The target was a bacterial tRNA-specific adenosine deaminase, an enzyme that converts adenosine to inosine in tRNA. Its site was a stretch of beta strand flanked by helices, and the design addressing it was a 92-residue helical minibinder.

Target sequence: MLPSEDEEFMRLALAQARLAGQAGEVPVGCVIVSEGQVIAGGYNRPISRQDPTAHAEIEALRAAGRILGNYRLGGCTLYVTLEPCAMCTGAMVHARIARLVYGAADPKAGAAGSVFELARSPALNHRIDVSGGVLAGECRELLQGFFRERR

Starting binder: DEPEEAEEAAQLAFLLTYRYNRSRSKRRRKRYALRMMKVYRRYIKRRRRRGANDPFLKYMRRTLRKMFKNDPEEFKELLEEMEEEEEEEEKQ

The predicted pose of the binder on its target:
């Protein structure tokens, strides 16, 4: 079976997640794609940044905005290894992200279907096309391995 | 720190690729491709672990192959320039 384009981009998000793990952060990674091309990435770093908002998605969104010269990222697809929380999903709505692709579901905090449905909420002024489960096993194992080592 | 250096390499690689693809100037494309090759060589030189697939390394190789596919003579020139610069830096 040939890997899909979504799997290829999720592997780059996983590479970012491994950087977070190497830095002692919960290993979550993100890349943002425009017109088939990765334009930005980021990894989870709230501890090293002393910033509760420094999630992988926020880091990647900020970088994409700088590269495109626009806070509106219409037409972009965001790939993240863990289902985004309410903060990051809300940021994607503000950025007008067209599509969200996530790896592992987050049953405790996920805002794209698990705990909340913010990404596709009709109550908001923008809805995001959501695909979950891409390389979910690999994404989940990276997180589980990180927490096992810190018992 | 290795994770910060790797992330800086990734961010720069994404930026250079974006600027390369949007540039109509042959001079600017050459500059972006040269810098991308430097990012690639520095990343390989500093990488301490081997074996497992490294998706970022694979991404850079694929991107460089595309950059040079359309201008193979420019690729040869850039490679020679990079080798000369590396030799000069090692002598200092």
């Amino acid at each position: 079976m040939l890997p899909s384009e979504d799997e290829e981009f999720m592997r780059l998000a996983l590479a970012q997640a491994r950087l977070a793990g190497q830095a002692g952060e919960v290993p979550v990674g993100c890349v943002i794609v425009s017109e088939g091309q990765v334009i930005a990435g980021g990894y989870n770093r709230p501890i090293s940044r002393q910033d509760p908002t420094a999630h992988a998605e926020i880091e990647a969104l900020r970088a994409a905005g700088r590269i495109l010269g626009n806070y509106r990222l219409g037409g972009c697809t965001l790939y993240v290894t863990l289902e985004p929380c309410a903060m990051c999903t809300g940021a994607m709505v503000h950025a007008r992200i067209a599509r969200l692709v996530y790896g592992a579901a987050d049953p405790k905090a996920g805002a794209a279907g698990s705990v909340f449905e913010l990404a596709r909420s009709p109550a908001l002024n923008h809805r995001i096309d959501v695909s979950g489960g891409v390389l979910a096993g690999e994404c989940r194992e990276l997180l589980q391995g990180f927490f096992r080592e810190r018992r | 720190d290795e994770p910060e250096e790797a992330e800086e390499a990734a961010q720069l690689a994404f930026l250079l690729t974006y600027r390369y693809n949007r540039s109509r100037s042959k001079r600017r494309r050459k500059r972006y491709a040269l810098r991308m090759m430097k990012v690639y060589r520095r990343y390989i030189k500093r990488r301490r672990r081997r074996g497992a697939n490294d998706p970022f390394l694979k991404y850079m190789r694929r991107t460089l192959r595309k950059m040079f596919k359309n201008d193979p003579e420019e690729f040869k020139e850039l490679l020679e320039e990079m080798e000369e610069e590396e030799e000069e830096e090692e002598k200092q």

However believable they seem, all structures and binding effects here were calculated, not measured.

The binder's first helix ran from the target's Leu19, Tyr43 and Arg45, along strand residues Gln37 to Ala40, to the nonpolar pair Ile67 and Leu68. Its third helix met the target's Glu8, Arg11, Leu12 and Ala15. Every swap below was in the binder, and each variant was built on and compared with the best design so far.

Glu4Asn with Pro55Glu sent computed binding sharply down. Glu4 had formed a salt bridge with the target's Arg45, while Pro55 had rested on its Arg11 and Ala15. The variant could not be placed reliably, so the lost charge and the lost ring both remained suspects.

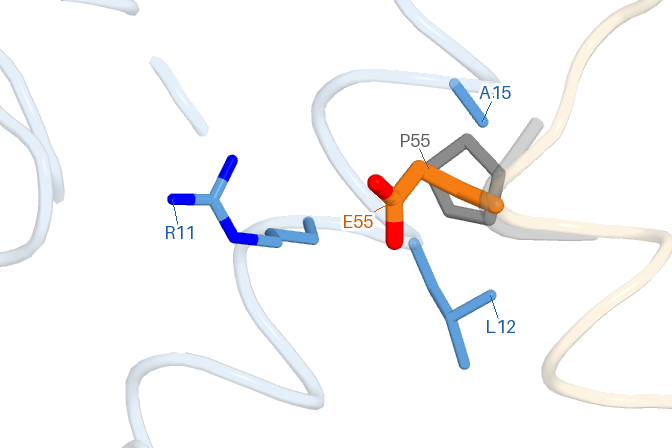
Pro55Glu near the target's Arg11, Leu12 and Ala15, with the old side chain gray, the new one orange and target residues blue. Throughout, dashed lines are the polar contacts of just the one model drawn; a bond that most other predictions lack is treated as absent in the text.

Leu12Glu with Leu15Glu was predicted to improve binding, and this became the best design so far. Position 12 made no lasting contact either way, and Glu15 lay against the target's Ile67 as leucine had. Glutamate's methylene groups can cover a nonpolar neighbour while its charge stays in water, but these contacts did not explain the gain.

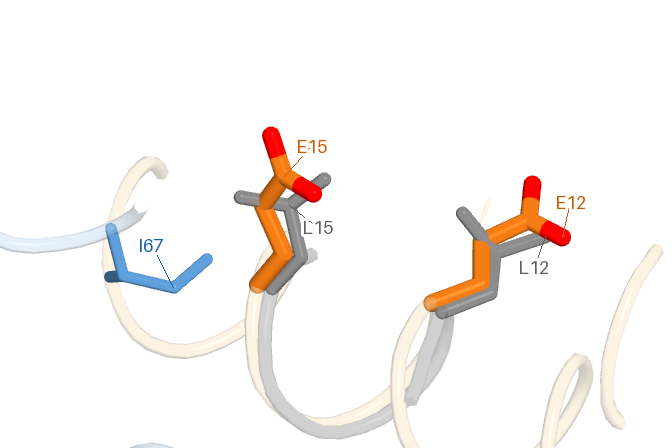
Leu15Glu and Leu12Glu, with the target's Ile67.

Computed binding went down with Pro3Thr and Phe14Trp. Thr3 kept the target's Leu19 but traded Gln22 and Ala23 for Tyr43. Trp14 retained phenylalanine's hold on the target's Val38, Ile39 and Ala40 and also reached Gln16, Val31 and Gly41. Touching more residues did not guarantee a better fit.

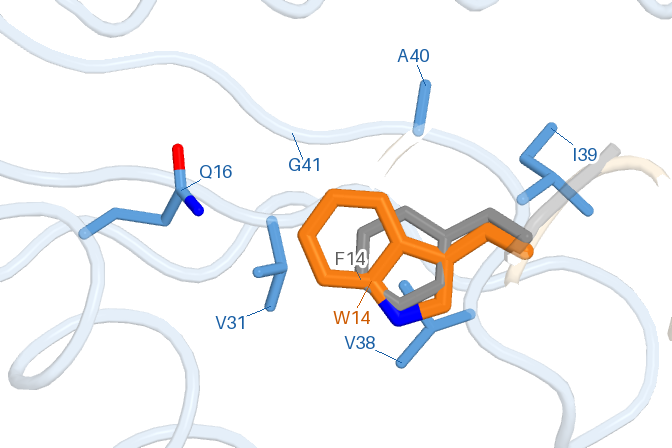
Phe14Trp with the target's Gln16, Val31 and Val38 to Gly41.

Glu4Asn and Tyr18Arg were predicted to impair binding severely, leaving no trustworthy model of the complex. Tyr18 had covered the target's Ile39, Ile67 and Leu68, a greasy patch that probably suits a ring better than a charge. Glu4's salt bridge was also forfeited, so the blame could not be assigned.

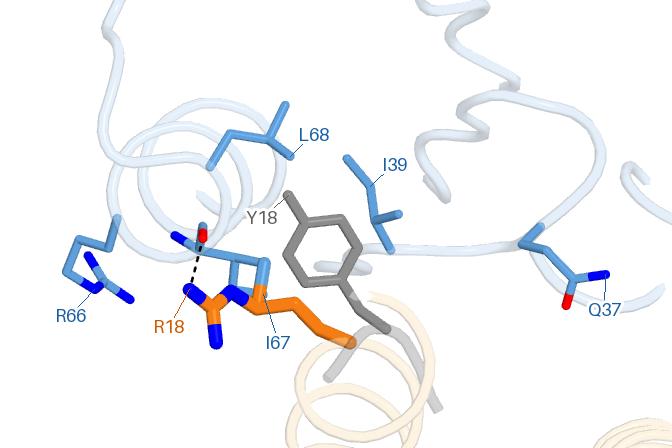
Tyr18Arg near the target's Ile39, Ile67 and Leu68.

Glu7Thr plus Thr17Leu lowered computed binding. Like glutamate, Thr7 hydrogen-bonded to the target's Gln16 and leaned on Tyr43, and position 17 still touched the target's Gln37. The unchanged contacts left the drop unexplained.

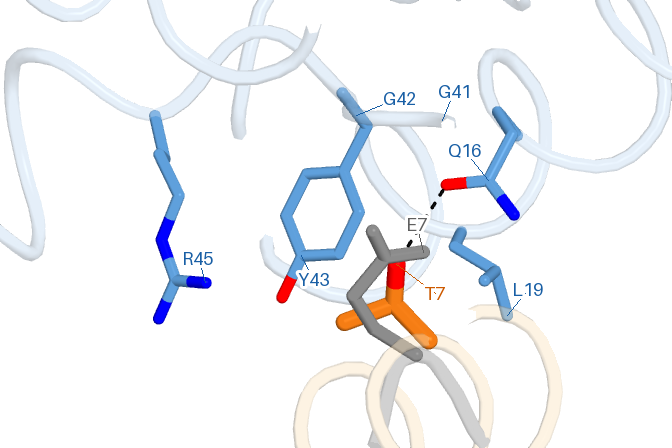
Glu7Thr with the target's Gln16, Tyr43 and Arg45.

With Gln11Lys and Tyr18Phe, computed binding fell steeply. Phe18 preserved tyrosine's contacts, but Lys11 gave up glutamine's hydrogen bond to the backbone of the target's Gly41. Nearby, the binder's Pro3 left Leu19, and Glu7 abandoned Gln16 to take over Arg45 from Glu4. The lost backbone bond may have helped hold the helix in register.

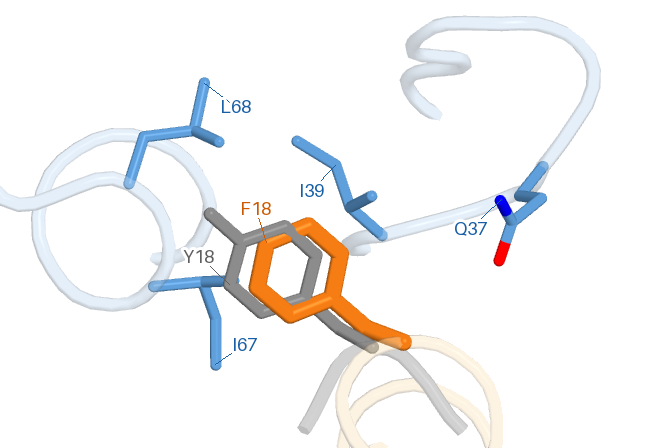
Tyr18Phe beside the target's Gln37, Ile39, Ile67 and Leu68.

Phe14Leu and Glu15Ile were predicted to impair binding greatly, and no dependable pose emerged. Phe14 had lain across the target's strand, with Glu15 beside Ile67. Leucine offers less flat surface than phenylalanine and isoleucine branches close to the backbone, so either could have upset the fit.

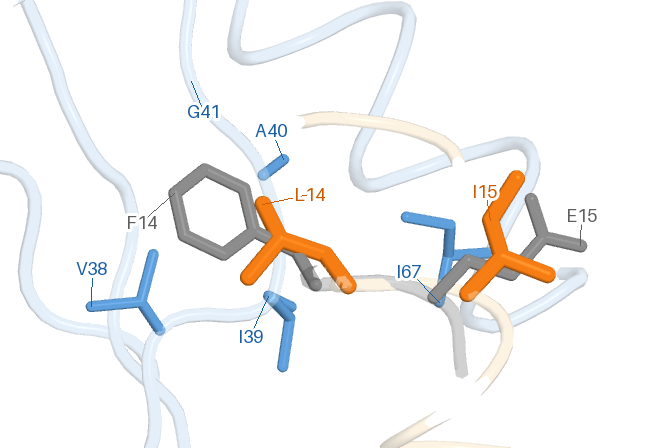
Phe14Leu and Glu15Ile near the target's Val38 to Gly41 and Ile67.

Glu7Ser with Glu15Phe brought computed binding down. The short serine still touched the target's Tyr43 but lost the hydrogen bond to Gln16. Phe15, for all its added bulk, found no partner beyond the target's Ile67.

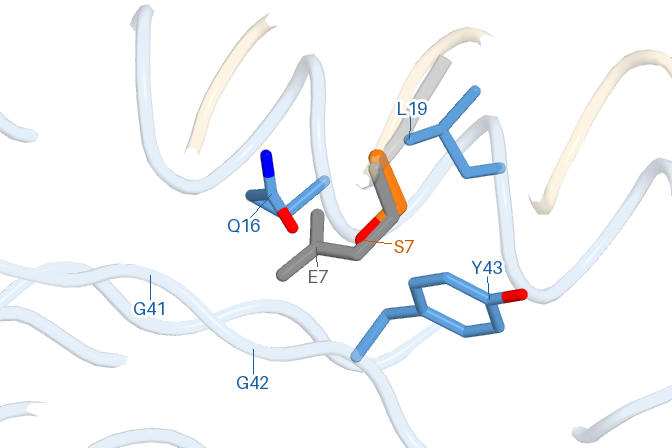
Glu7Ser with the target's Gln16, Leu19 and Tyr43.

Glu7Arg and Asn21Gly left computed binding about level, so the best design so far stayed. Arg7 kept the target's Tyr43, lost Gln16 and brought a positive charge close to Arg45, while Gly21 dropped a hydrogen bond to the target's Gln37. Neither hydrogen bond appeared essential.

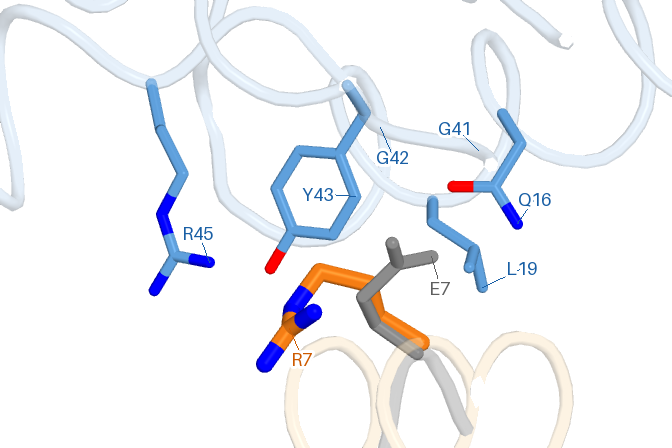
Glu7Arg with the target's Gln16, Tyr43 and Arg45.

Pro3Gln and Phe56Leu were predicted to impair binding. Gln3 kept proline's contacts with the target's Leu19, Gln22 and Ala23 and added a hydrogen bond to the Gln22 backbone. Position 56 only grazed the target's Leu12 either way. The contacts did not account for the loss, though proline's rigidity may help at the start of a helix.

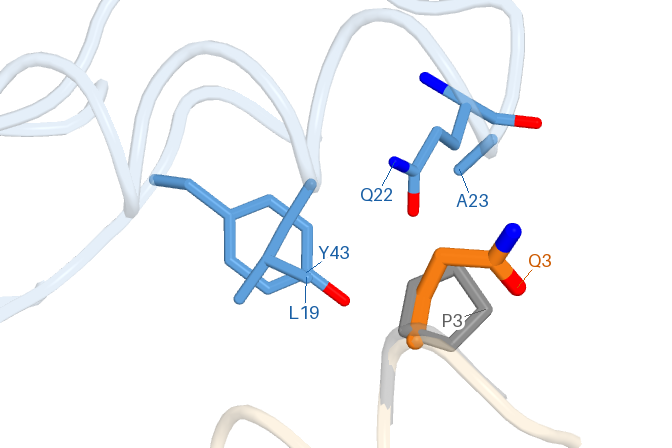
Pro3Gln with the target's Leu19, Gln22, Ala23 and Tyr43.

Computed binding held roughly steady with Glu4Arg, Glu7Asp and Tyr18Phe, which were not kept. Arg4 lost the salt bridge to the target's Arg45 and merely brushed Tyr43. Asp7 picked up that bridge, perhaps compensating, while keeping Tyr43 and releasing Gln16. Phe18 again matched tyrosine's contacts, which pointed toward Gln11Lys as the cause of the earlier fall.

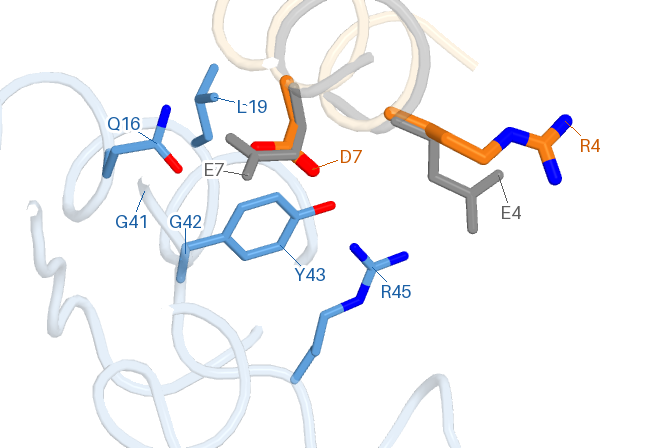
Glu7Asp and Glu4Arg with the target's Gln16, Tyr43 and Arg45.

Glu4Arg, Ala6Gly and Pro55Ser produced a large drop in computed binding. Arg4 now sat near the like-charged target Arg45, Gly6 nearly lost the target's Leu19, and Ser55 still touched Arg11. The binder's Pro3 also left Leu19, and Glu7 moved from Gln16 to pair with Arg45, nearing the target's negative Glu59. Glycine destabilizes helices and may have loosened this end.

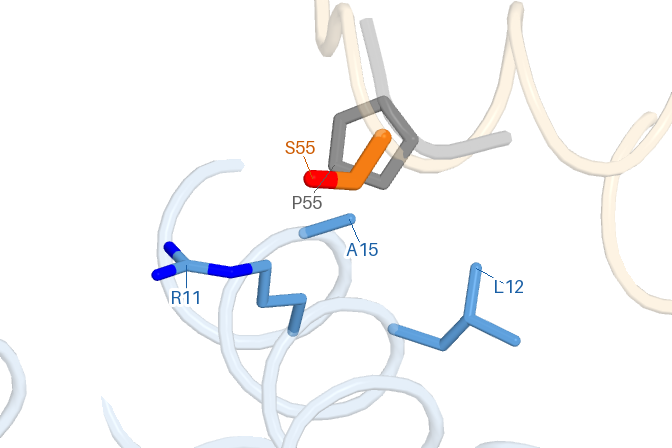
Pro55Ser with the target's Arg11, Leu12 and Ala15.

Glu7Leu, Ala10Asn and Phe14Val were predicted to impair binding heavily, and the binder's placement became uncertain. Glu7 had engaged the target's Gln16 and Tyr43, and Ala10 had skimmed Gln16. Valine was probably too small to replace Phe14 on the strand, though it was not tested alone.

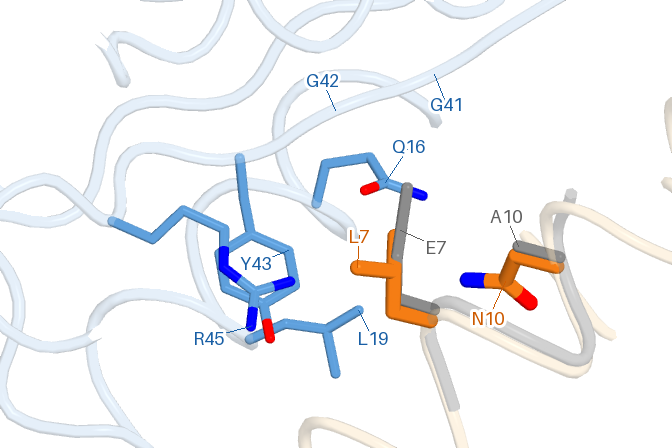
Glu7Leu and Ala10Asn near the target's Gln16, Leu19 and Tyr43.

Tyr18Gln with Pro55Asp reduced computed binding. Gln18 made only glancing contact with the target's Ile39, Ile67 and Leu68, which tyrosine had covered. Asp55 stayed on the target's Arg11 and gained a salt bridge to its Arg18, apparently too little to offset the lost packing.

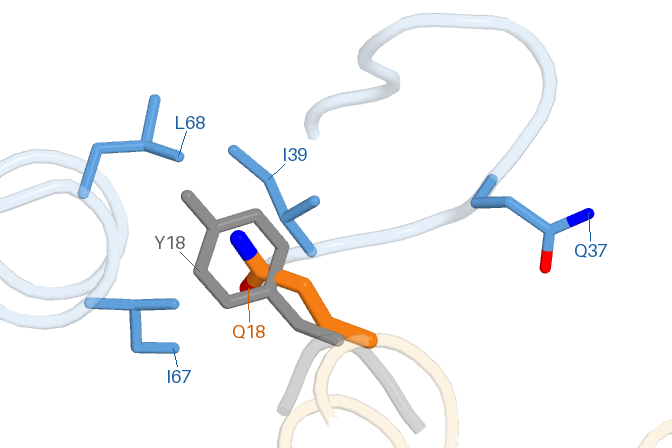
Tyr18Gln with the target's Gln37, Ile39, Ile67 and Leu68.

Computed binding dropped far with Pro3Lys, Tyr59Trp and Arg62Lys. Lys3 lost all of proline's contacts, while Trp59 stayed on the target's Leu12 and Lys62 turned a faint contact with the target's Glu8 into a salt bridge. The binder's Glu7 lost Gln16 and its Phe14 gained Val31 and Gly41, suggesting that the first helix had shifted once its tip came free.

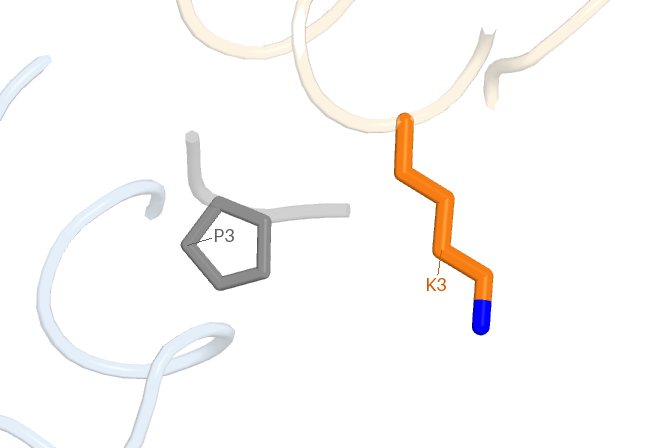
Pro3Lys, with the old binder laid onto the new pose and no target residue close enough to draw.

Gln11Phe and Glu15Lys were predicted to impair binding drastically, with no credible pose to inspect. A phenyl ring cannot supply Gln11's hydrogen bond to the target's Gly41 backbone, and Lys15 reversed the charge beside the target's Ile67. Either might have mattered.

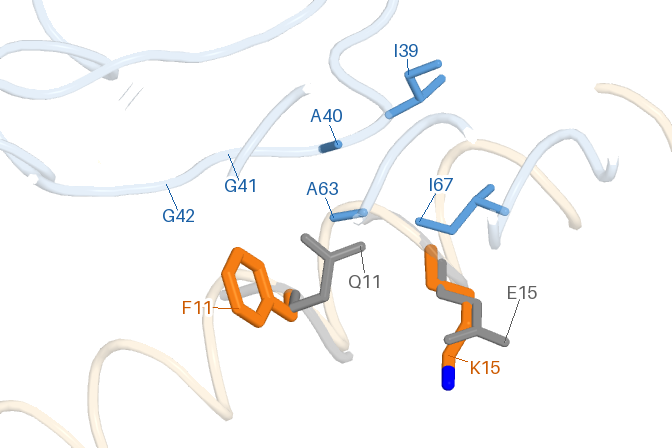
Gln11Phe and Glu15Lys near the target's Ile39 to Gly42 and Ile67.

Phe14Val with Thr17Asn drove computed binding far down, and the complex could not be modelled with confidence. Thr17 had touched the target's Gln37 and Phe14 the strand just beyond. Each variant that shrank position 14 had lost its pose, suggesting that the ring was an anchor.

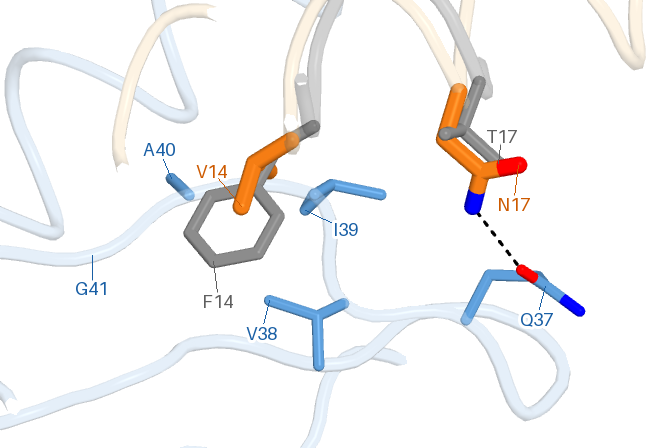
Phe14Val and Thr17Asn near the target's Gln37 to Gly41.

Lys30Leu, Arg62Lys and Asp71Phe raised computed binding and were kept. Positions 30 and 71 had no stable target contact before or after, whereas Lys62 formed a salt bridge with the target's Glu8, which arginine had only grazed. That was the visible gain, but it had also appeared in a much poorer variant, and the other swaps may have acted through the binder's fold.

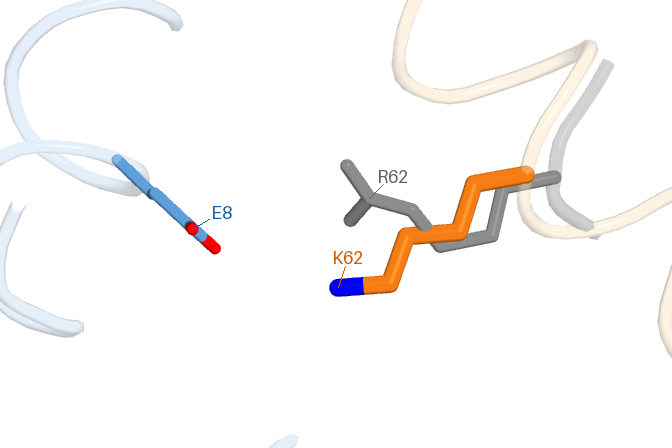
Arg62Lys with the target's Glu8.

That variant was the best overall, carrying Leu12Glu, Leu15Glu, Lys30Leu, Arg62Lys and Asp71Phe. It was predicted to bind far better than the start, with a confidently modelled interface.

Final binder: DEPEEAEEAAQEAFELTYRYNRSRSKRRRLRYALRMMKVYRRYIKRRRRRGANDPFLKYMRKTLRKMFKNFPEEFKELLEEMEEEEEEEEKQ

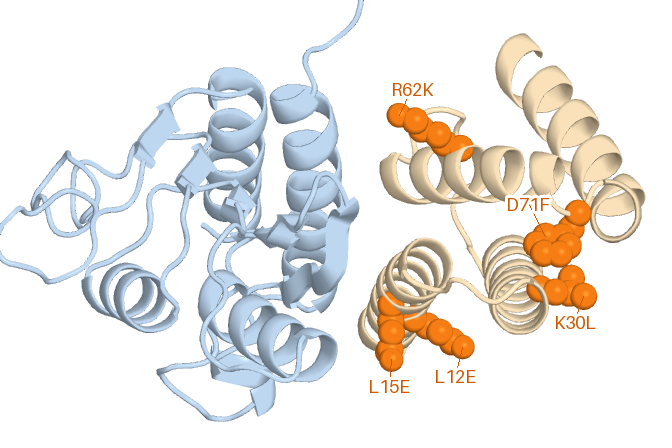
The final complex, with the target pale blue, the binder pale orange and side chains that differ from the start as orange spheres.

Since swaps always came in groups, the lessons for single positions were inferences. The predictions favored a core on the binder's first helix: phenylalanine at 14 over the target's Val38 to Ala40, an aromatic ring at 18 over Ile39, Ile67 and Leu68, and glutamine at 11 bonding to the backbone of Ile39 and Gly41. Around it, they favored compact Pro3 and Ala6 against the target's Leu19, an acid at 4 or 7 within reach of Arg45, and glutamate at 15 beside Ile67. On the binder's third helix, they favored Pro55 on the target's Arg11 and Ala15, Tyr59 on Leu12, and lysine at 62 facing Glu8.

The changes to avoid, by these predictions, were resizing position 14, replacing the ring at 18 with a polar chain, giving up the amide at 11 and removing either proline. Added bulk or a new polar contact did not by itself raise computed binding, which tended to fare best when the first helix kept its seat along the target's strand.